# Side-chain changes in a minibinder against a Sel1 repeat family protein from Nitrospinaceae

Target sequence: MKETPTFEKAIEEAQSESPDIVKMLILLNQSVAEGDPRAAYTLGSWYLQGQNVDKDVEKAIPLLNQAAEDGVLEALFDLAVCYEQGVGMDQNPRLAFEHYLRAALGGDPEAVHEVGRCYFYGVGVPEDKALAEIWLEHTEGDDMEEGPGDGKEG

Starting binder sequence: MTKEELAEKLADELLKEYKDVNSFVKKYIKDYVLRGLDFYADLKKVKEGLKEVSEEEIEKWVRKIVERRIKKPRAADAINLFYPDR

In silico complex, binder last:
């Protein structure tokens, strides 16, 4: 996974007294072209939500896929939500579960919780509340449910 | 008030305490809370044999999630945290 100085320059622009969104977009696009997955995820998230750019799910999905292929767990998680809800693609609960699982196995505690939820409701897998409970036992808190996200305390 | 409206109101009130956090990050945290609300409620009902989840339980869950997310931001949040609303 290649982290490049171009992404750091985009952060520096964001921290400046009067951030220039056009300059940030130029830097982020350059950083994507250099293969920095942080930039791919950042731009993908912006296009998905319409943050700083007009919402454009067609641009978002390829960027999220690029970031996910390079190991950005947040991109795997966001793609799972897209598959579950049919955002930028046909609804596909099985692919949603698979992306949640990949993020969970990579260490995203929010994804561990979502895998538990998938077993609880039968999202992309047969419903299995006993297995859901096993997945949820590895989250923080006194009951089976932590809310979406954070897994075990470090 | 629905549980969704209550959770959204509570999350908004709690997030106001974090004045240095970008509004996009606050929106993302609130969306995260709302996406998990039904599951939290259903799990509590099944585990405890309840018909409904109390407003007090919803507040505890919203607080726990908001506070945890503020402490452990996502990777993309780095740039969003440094580009506050104007």
């Amino acid at each position: 996974m290649k982290e490049t100085p171009t992404f750091e320059k985009a952060i520096e622009e964001a921290q400046s007294e009067s951030p220039d969104i056009v300059k940030m977009l130029i830097l982020l696009n350059q950083s994507v072209a250099e293969g920095d997955p942080r930039a791919a995820y950042t731009l993908g998230s912006w296009y998905l939500q319409g943050q700083n750019v007009d919402k454009d799910v067609e641009k978002a999905i390829p960027l999220l896929n690029q970031a996910a292929e390079d190991g950005v767990l947040e991109a795997l998680f966001d793609l799972a939500v897209c598959y579950e809800q049919g955002v930028g693609m046909d609804q596909n609960p099985r692919l949603a579960f698979e992306h949640y699982l990949r993020a969970a196995l990579g260490g995203d505690p929010e994804a561990v919780h979502e895998v538990g939820r998938c077993y609880f409701y039968g999202v992309g897998v047969p419903e299995d509340k006993a297995l859901a409970e096993i997945w949820l036992e590895h989250t923080e808190g006194d009951d089976m449910e932590e809310g979406p996200g954070d897994g075990k305390e470090g | 008030m629905t549980k969704e409206e209550l959770a959204e109101k509570l999350a908004d009130e709690l997030l106001k305490e974090y004045k240095d956090v970008n509004s996009f990050v606050k929106k993302y945290i609130k969306d995260y809370v709302l996406r998990g609300l039904d599951f939290y409620a259903d799990l509590k009902k099944v585990k405890e044999g309840l018909k409904e989840v109390s407003e007090e339980e919803i507040e505890k869950w919203v607080r726990k999630i908001v506070e945890r997310r503020i402490k452990k931001p996502r990777a993309a949040d780095a740039i969003n945290l440094f580009y506050p609303d104007r």

All structures and binding outcomes below were predicted in silico rather than measured.

(1) With Leu43→Asn, Lys72→Pro and Arg74→Tyr in place, the binder was predicted to underperform the reference, initially the starting design. Leu43 in helix 2 had packed against target Phe120 and Leu136. In the loop, Lys72 had no steady contact, whereas Arg74 formed salt bridges with target Asp78 and Glu110. Losing that charge may have mattered, but the candidate could not be placed reliably.

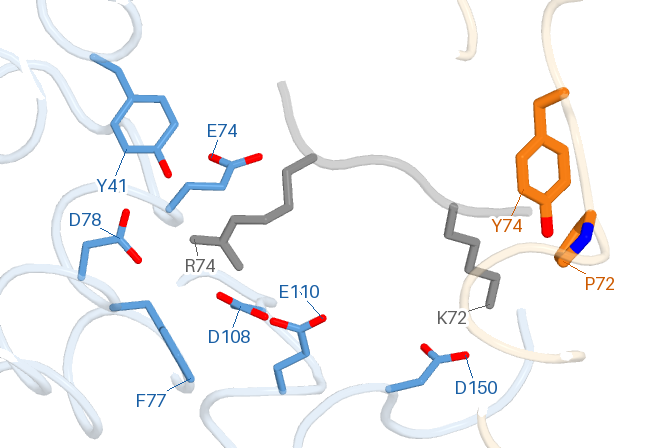
Arg74→Tyr and Lys72→Pro, laid onto the earlier pose near target Glu74, Asp78 and Glu110, with old side chains gray, new ones orange and target residues blue. Each close-up shows one of several predicted models, with close polar atoms joined by dashes; only those that persist from model to model count as bonds in the text.

(2) Leu43→Ser and Phe82→Trp were expected to strengthen binding, and this candidate became the reference. The small serine still touched target Phe120 but no longer Leu136. In helix 4, the larger ring packed on target Ile11 instead of Gln15. The pose shifted, adding a backbone hydrogen bond between binder Asp38 and target Tyr121. Neither change could be credited alone.

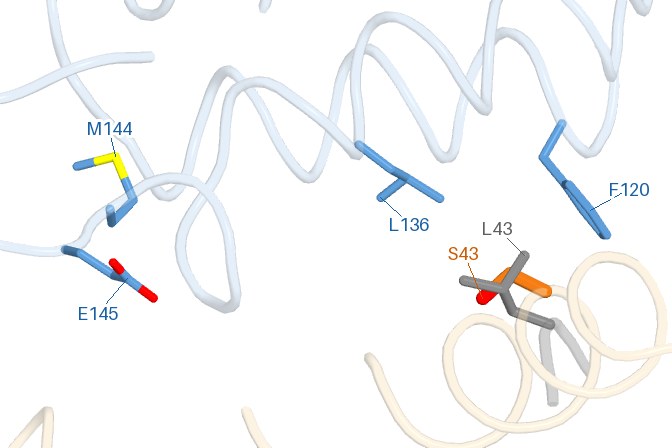
Leu43→Ser beside target Phe120 and Leu136.

(3) Following Tyr28→Asn, the modelled interaction was about as strong as before, and the reference was retained. This helix 2 tyrosine had only grazed target Gln49, Phe77 and Asp78, so there was probably little to lose. The binder adopted a different pose, in which asparagine found no steady partner.

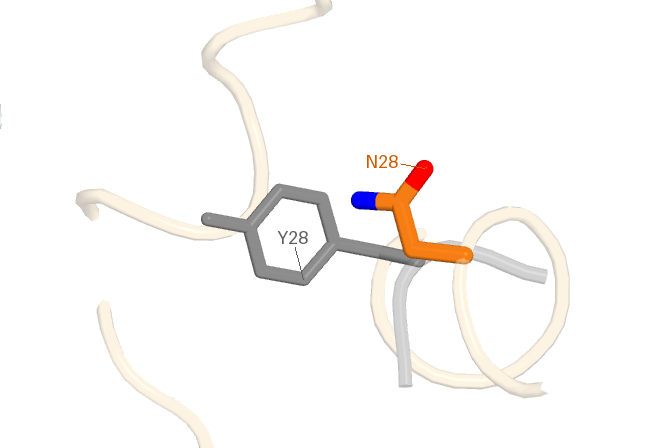
Tyr28→Asn, with the old binder laid onto the new pose and no target residue close enough to draw.

(4) For the Tyr32→Gln and Arg69→Asn candidate, predicted binding was worse. Tyr32 in helix 2 and Arg69 in helix 3 had both packed on target Glu110, the arginine also forming a salt bridge. A neutral amide cannot replace that charge pairing, a possible cause, although no dependable pose emerged.

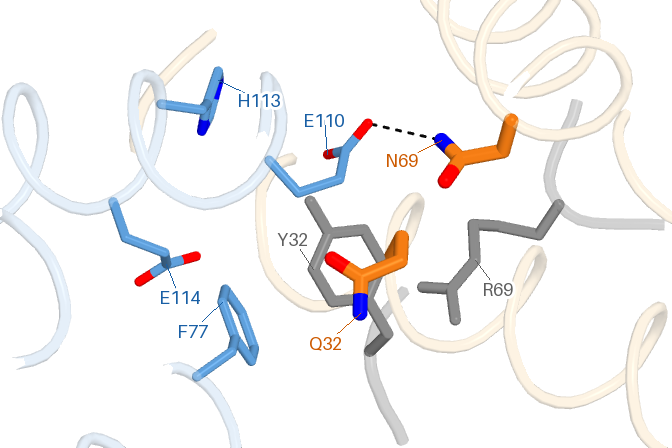
Tyr32→Gln and Arg69→Asn near target Glu110, His113 and Glu114.

(5) By the model's reckoning, the Arg35→Leu, Phe39→Leu and Ala76→Ser candidate was a far weaker binder than the reference. Arg35 had brushed target Phe77, and Ala76 had rested on target Tyr41. Phe39 in helix 2 had nestled among target His113, Gly116, Arg117, Phe120, Tyr121 and Leu136. Its flat ring seemed the likeliest loss, but the new pose was too uncertain to tell.

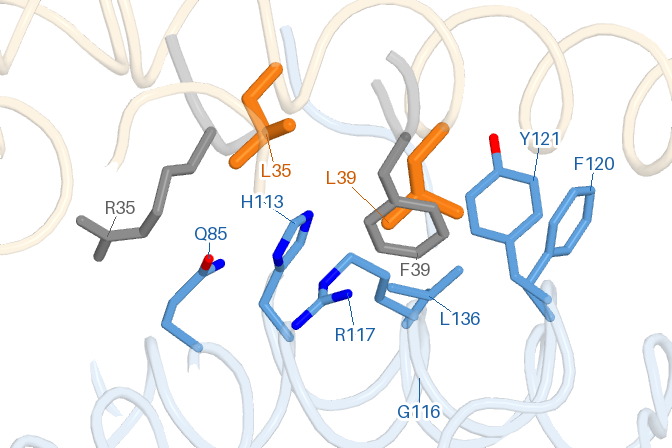
Phe39→Leu and Arg35→Leu near target Gln85, His113, Arg117 and Phe120.

(6) In our computational screen, Phe39→Val and Asp42→Glu were predicted to weaken binding greatly, and no reliable pose was found. Valine is probably too short to fill the space Phe39 occupied. The longer glutamate may also have disturbed the hydrogen bond that Asp42, a helical turn away, had made to target Tyr121.

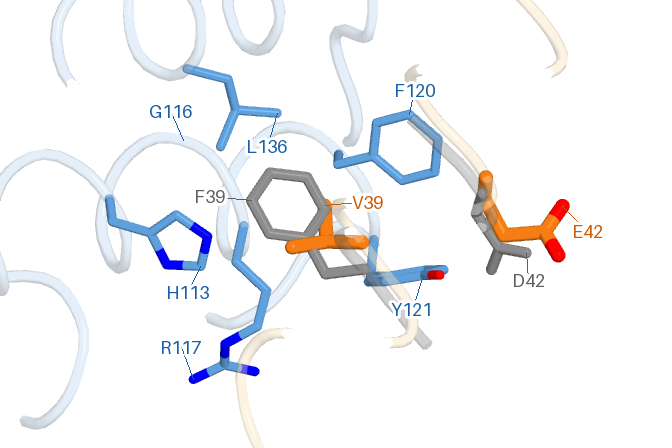
Phe39→Val and Asp42→Glu near target His113, Phe120 and Tyr121.

(7) With Gly36→Asp, Ala75→Met and Tyr83→Leu in place, the binder was predicted to outperform the reference, which it replaced. Where glycine had no steady contact, Asp36 hydrogen-bonded to target His113, despite the like charge of target Glu114 nearby. Ala75 had scarcely reached target Glu74; Met75 made a backbone hydrogen bond to it and packed on target Arg38 and Tyr41. Loop Leu83 kept the tyrosine's contacts with target Pro19, Ile21 and Met24 and added Ala14 and Trp46, a nonpolar patch suited to leucine. Any of the three could have contributed.

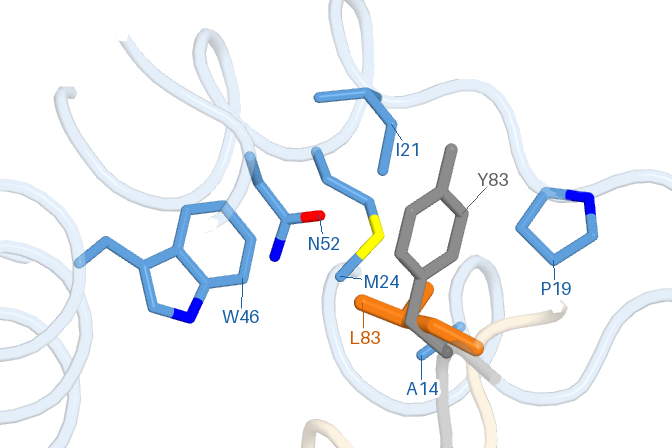
Tyr83→Leu among target Ala14, Pro19, Ile21, Met24 and Trp46.

(8) Asp36→Gly, Met75→Gly and Trp82→Ser were expected to weaken binding. The hydrogen bond to target His113 disappeared, as did the methionine's packing on target Arg38 and Tyr41. Serine only skimmed target Ala14 and Gln15, where tryptophan had covered both and Ile11. The pose shifted, and new contacts elsewhere apparently did not compensate for the trimmed side chains.

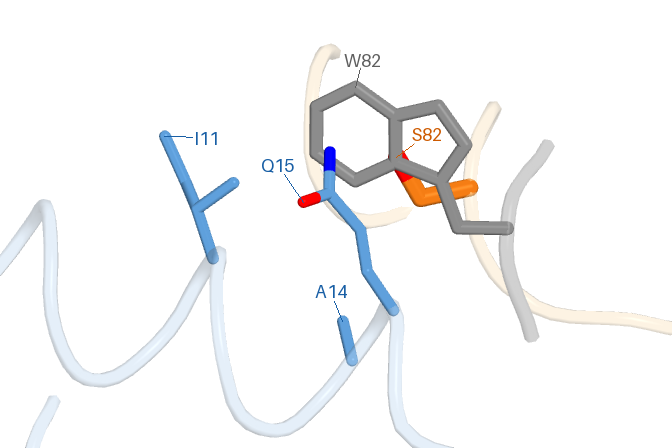
Trp82→Ser beside target Ile11, Ala14 and Gln15.

(9) Owing to Arg35→Trp and Ala41→Val, the modelled interaction was reinforced, and both were carried forward. Arg35 had lain at the margin of target Phe77 and Val81. Tryptophan packed against target Glu84, Gln85 and Arg117 and hydrogen-bonded to Glu114, combining a broad ring with an NH donor. Binder position 41 made no steady contact in either form, so tryptophan was the likelier contributor.

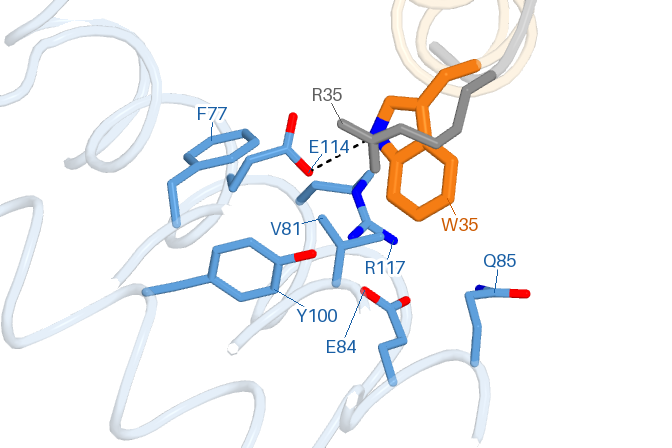
Arg35→Trp among target Glu84, Gln85, Glu114 and Arg117.

(10) For the Tyr32→His, Arg69→Lys and Asn80→Gln candidate, predicted binding was essentially unchanged, and the reference stood. Tyr32 was by now peripheral, and histidine made no steady contact. Lysine preserved the salt bridge to target Glu110, while position 80 in helix 4 traded packing on target Gln51 for a hydrogen bond to Asn52. Conserving charge and polarity apparently sufficed.

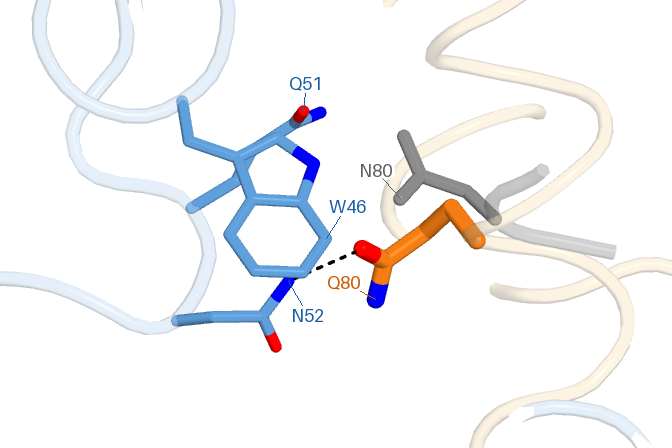
Asn80→Gln near target Trp46, Gln51 and Asn52.

(11) By the model's reckoning, the Ser43→Phe and Trp82→Tyr candidate was a weaker binder than the reference. Phe43 reached beyond target Phe120 to Glu133 and Leu136, but Tyr82 lost the tryptophan's hold on target Ile11, Ala14 and Gln15. Binder Trp35 also lost its hydrogen bond to target Glu114. These losses seemingly outweighed the added packing.

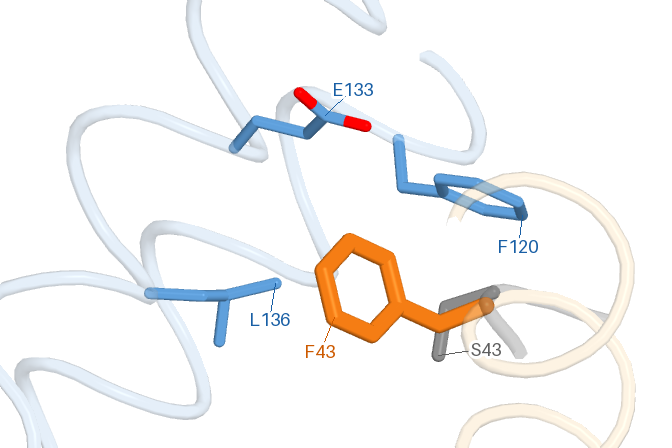
Ser43→Phe against target Phe120, Glu133 and Leu136.

(12) In our screen, Asp36→His, Arg69→Ile and Pro84→Lys were predicted to weaken binding greatly. His36 hydrogen-bonded to target Glu114 instead of His113, while binder Trp35 lost its own bond to that glutamate, suggesting competition. Ile69 gave up the salt bridge to target Glu110, and Lys84 lost the loop proline's packing on target Pro19. Relieving the like-charge pairing at position 36 did not offset these losses.

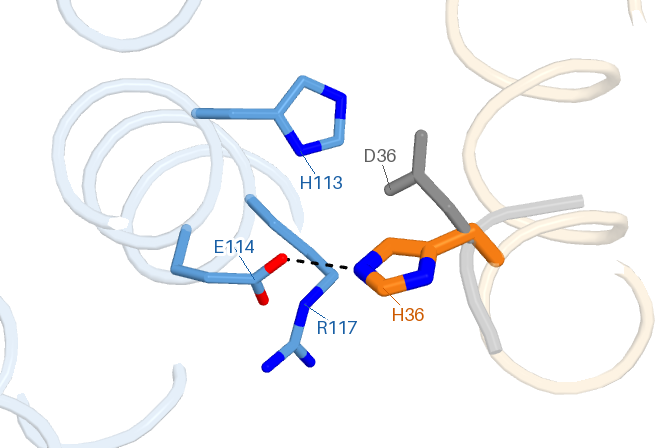
Asp36→His beside target His113, Glu114 and Arg117.

(13) With Tyr28→Phe and Lys72→Tyr in place, the binder was predicted to match the reference, and neither change was kept. Phe28 packed on target Gln49, whereas tyrosine had only brushed target Asp78, but this brought no evident benefit. Position 72 still had no steady contact.

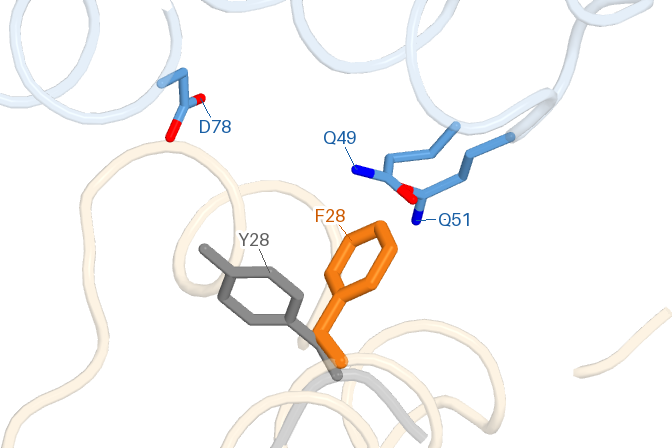
Tyr28→Phe near target Gln49, Gln51 and Asp78.

(14) Tyr32→His, Phe39→Tyr and Asn80→Phe were expected to weaken binding severely, and the candidate could not be positioned reliably. His32 had been tolerated in candidate 10, pointing to the other changes. An added hydroxyl may not fit between target His113, Phe120 and Leu136, or a bulky ring may not suit target Gln51, which Asn80 had touched.

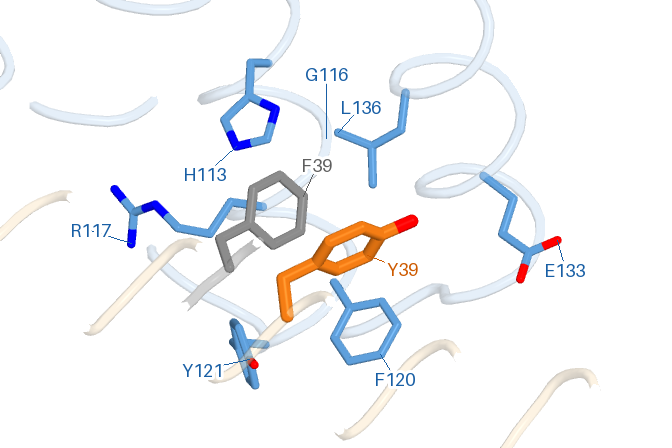
Phe39→Tyr near target His113, Arg117, Phe120 and Leu136.

(15) Through Arg74→Ala, Ile79→Tyr and Leu83→Met, the modelled interaction was undermined. Alanine gave up the salt bridge to target Asp108 and the packing on Glu110. As the pose shifted, position 79 in helix 4 moved from target Ile11 and Thr42 to Phe7, Arg38 and Tyr41. Met83 gained target Trp46 but lost Pro19 and Ile21. Both lost charge and altered fit were plausible causes.

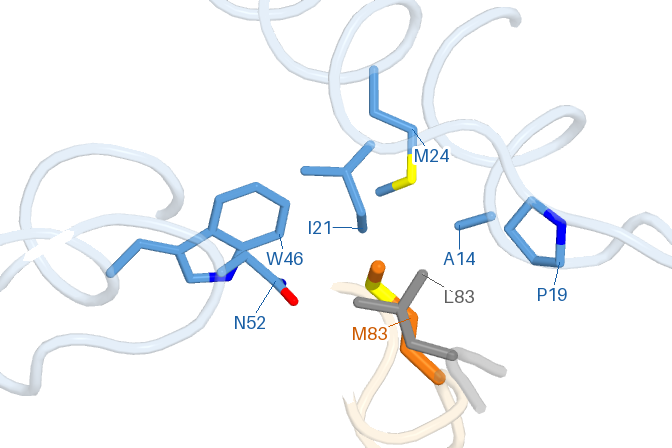
Leu83→Met near target Ala14, Pro19, Met24 and Trp46.

(16) For the Phe39→Glu candidate, predicted binding was far worse. Glutamate hydrogen-bonded to target His113 and still touched Arg117, Tyr121 and Leu136, but lost the packing on His113 and Phe120. Binder Asp36 also lost its bond to target His113. This lone change suggested that a partly buried charge was a poor substitute for the nonpolar ring.

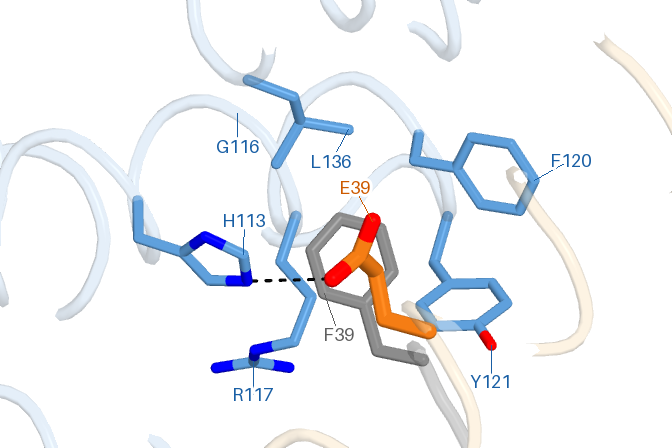
Phe39→Glu among target His113, Arg117, Phe120, Tyr121 and Leu136.

(17) By the model's reckoning, the Lys72→Leu, Trp82→Leu and Pro84→Leu candidate was a weaker binder than the reference. Position 72 again made no steady contact. Leu82 retained target Ala14 and Gln15 but missed Ile11, and Leu84 lost target Pro19. Hydrophobicity alone apparently could not replace the tryptophan's reach and the proline's shape.

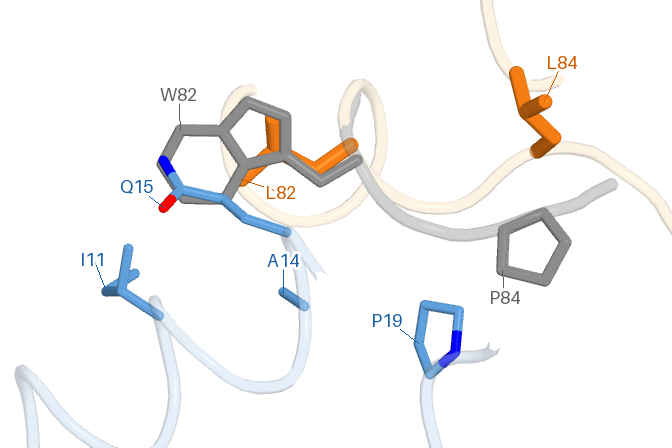
Trp82→Leu and Pro84→Leu near target Ile11, Ala14, Gln15 and Pro19.

(18) In our screen, Trp35→Phe and Lys47→Arg were predicted to weaken binding. Phenylalanine, smaller and without an NH donor, merely grazed target Glu114 and Arg117 and lost Glu84 and Gln85. Arg47 in helix 2 kept the lysine's salt bridge to target Glu133 but not to Glu140. Either loss may have contributed.

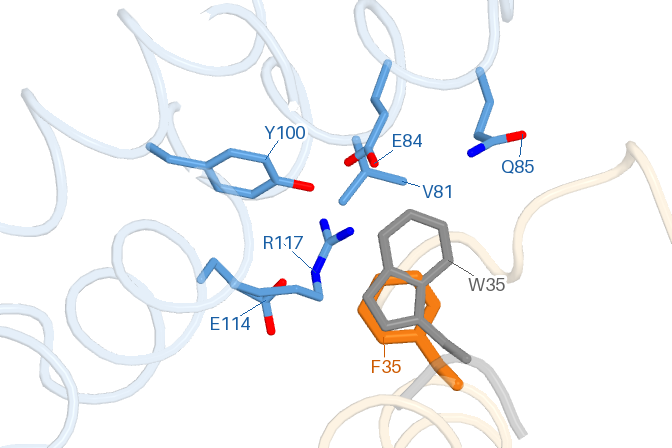
Trp35→Phe near target Glu84, Gln85, Glu114 and Arg117.

(19) With Tyr28→Asn in place, the binder was predicted to outperform the reference, which it replaced. Tyrosine had only brushed target Asp78, whereas the short amide hydrogen-bonded to target Gln49. The same change had been neutral in candidate 3, so its value probably depended on the intervening changes and the pose they supported.

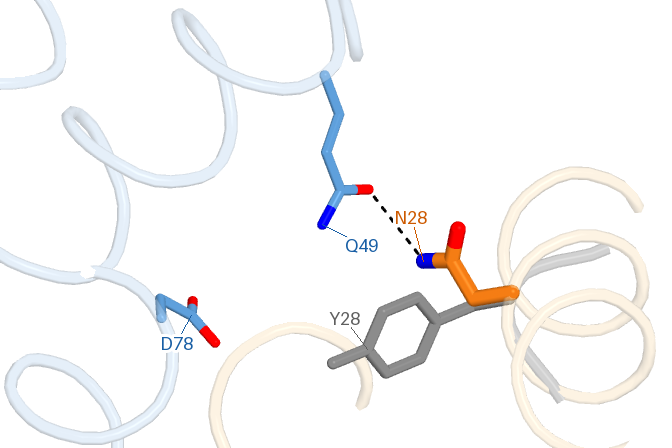
Tyr28→Asn near target Gln49 and Asp78.

Candidate 19 was the best overall, with a confidently modelled interface and far better predicted binding than the starting design. It carried Tyr28→Asn, Arg35→Trp, Gly36→Asp, Ala41→Val, Leu43→Ser, Ala75→Met, Phe82→Trp and Tyr83→Leu.

Final binder sequence: MTKEELAEKLADELLKEYKDVNSFVKKNIKDYVLWDLDFYVDSKKVKEGLKEVSEEEIEKWVRKIVERRIKKPRMADAINLWLPDR

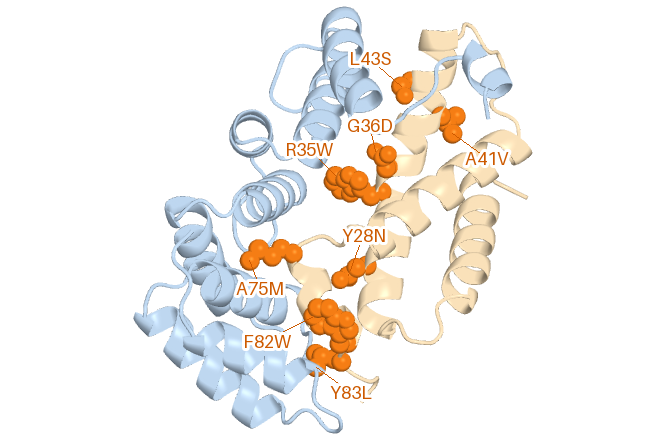
The final complex, with the target pale blue, the binder pale orange and side chains differing from the start as orange spheres.

In helix 2, the predictions favored phenylalanine at binder position 39, enclosed by target His113, Arg117, Phe120, Tyr121 and Leu136. Around it they favored Trp35 as a broad ring and donor to target Glu114, Asp36 and Asp42 as partners for target His113 and Tyr121, and a short amide at 28 for target Gln49. Positive charges at binder positions 69 and 74 suited the acidic patch of target Glu74, Asp108 and Glu110. In and just beyond helix 4, the favored side chains were largely nonpolar: Met75 on target Arg38 and Tyr41, Ile79 on Ile11 and Thr42, Trp82 by Gln15, and Leu83 and Pro84 around Pro19.

Most of these preferences were inferred from combined changes. The predictions argued most clearly against replacing binder Phe39, and more tentatively against shrinking Trp35 or Trp82, removing the charge at 69 or 74, or replacing Pro84.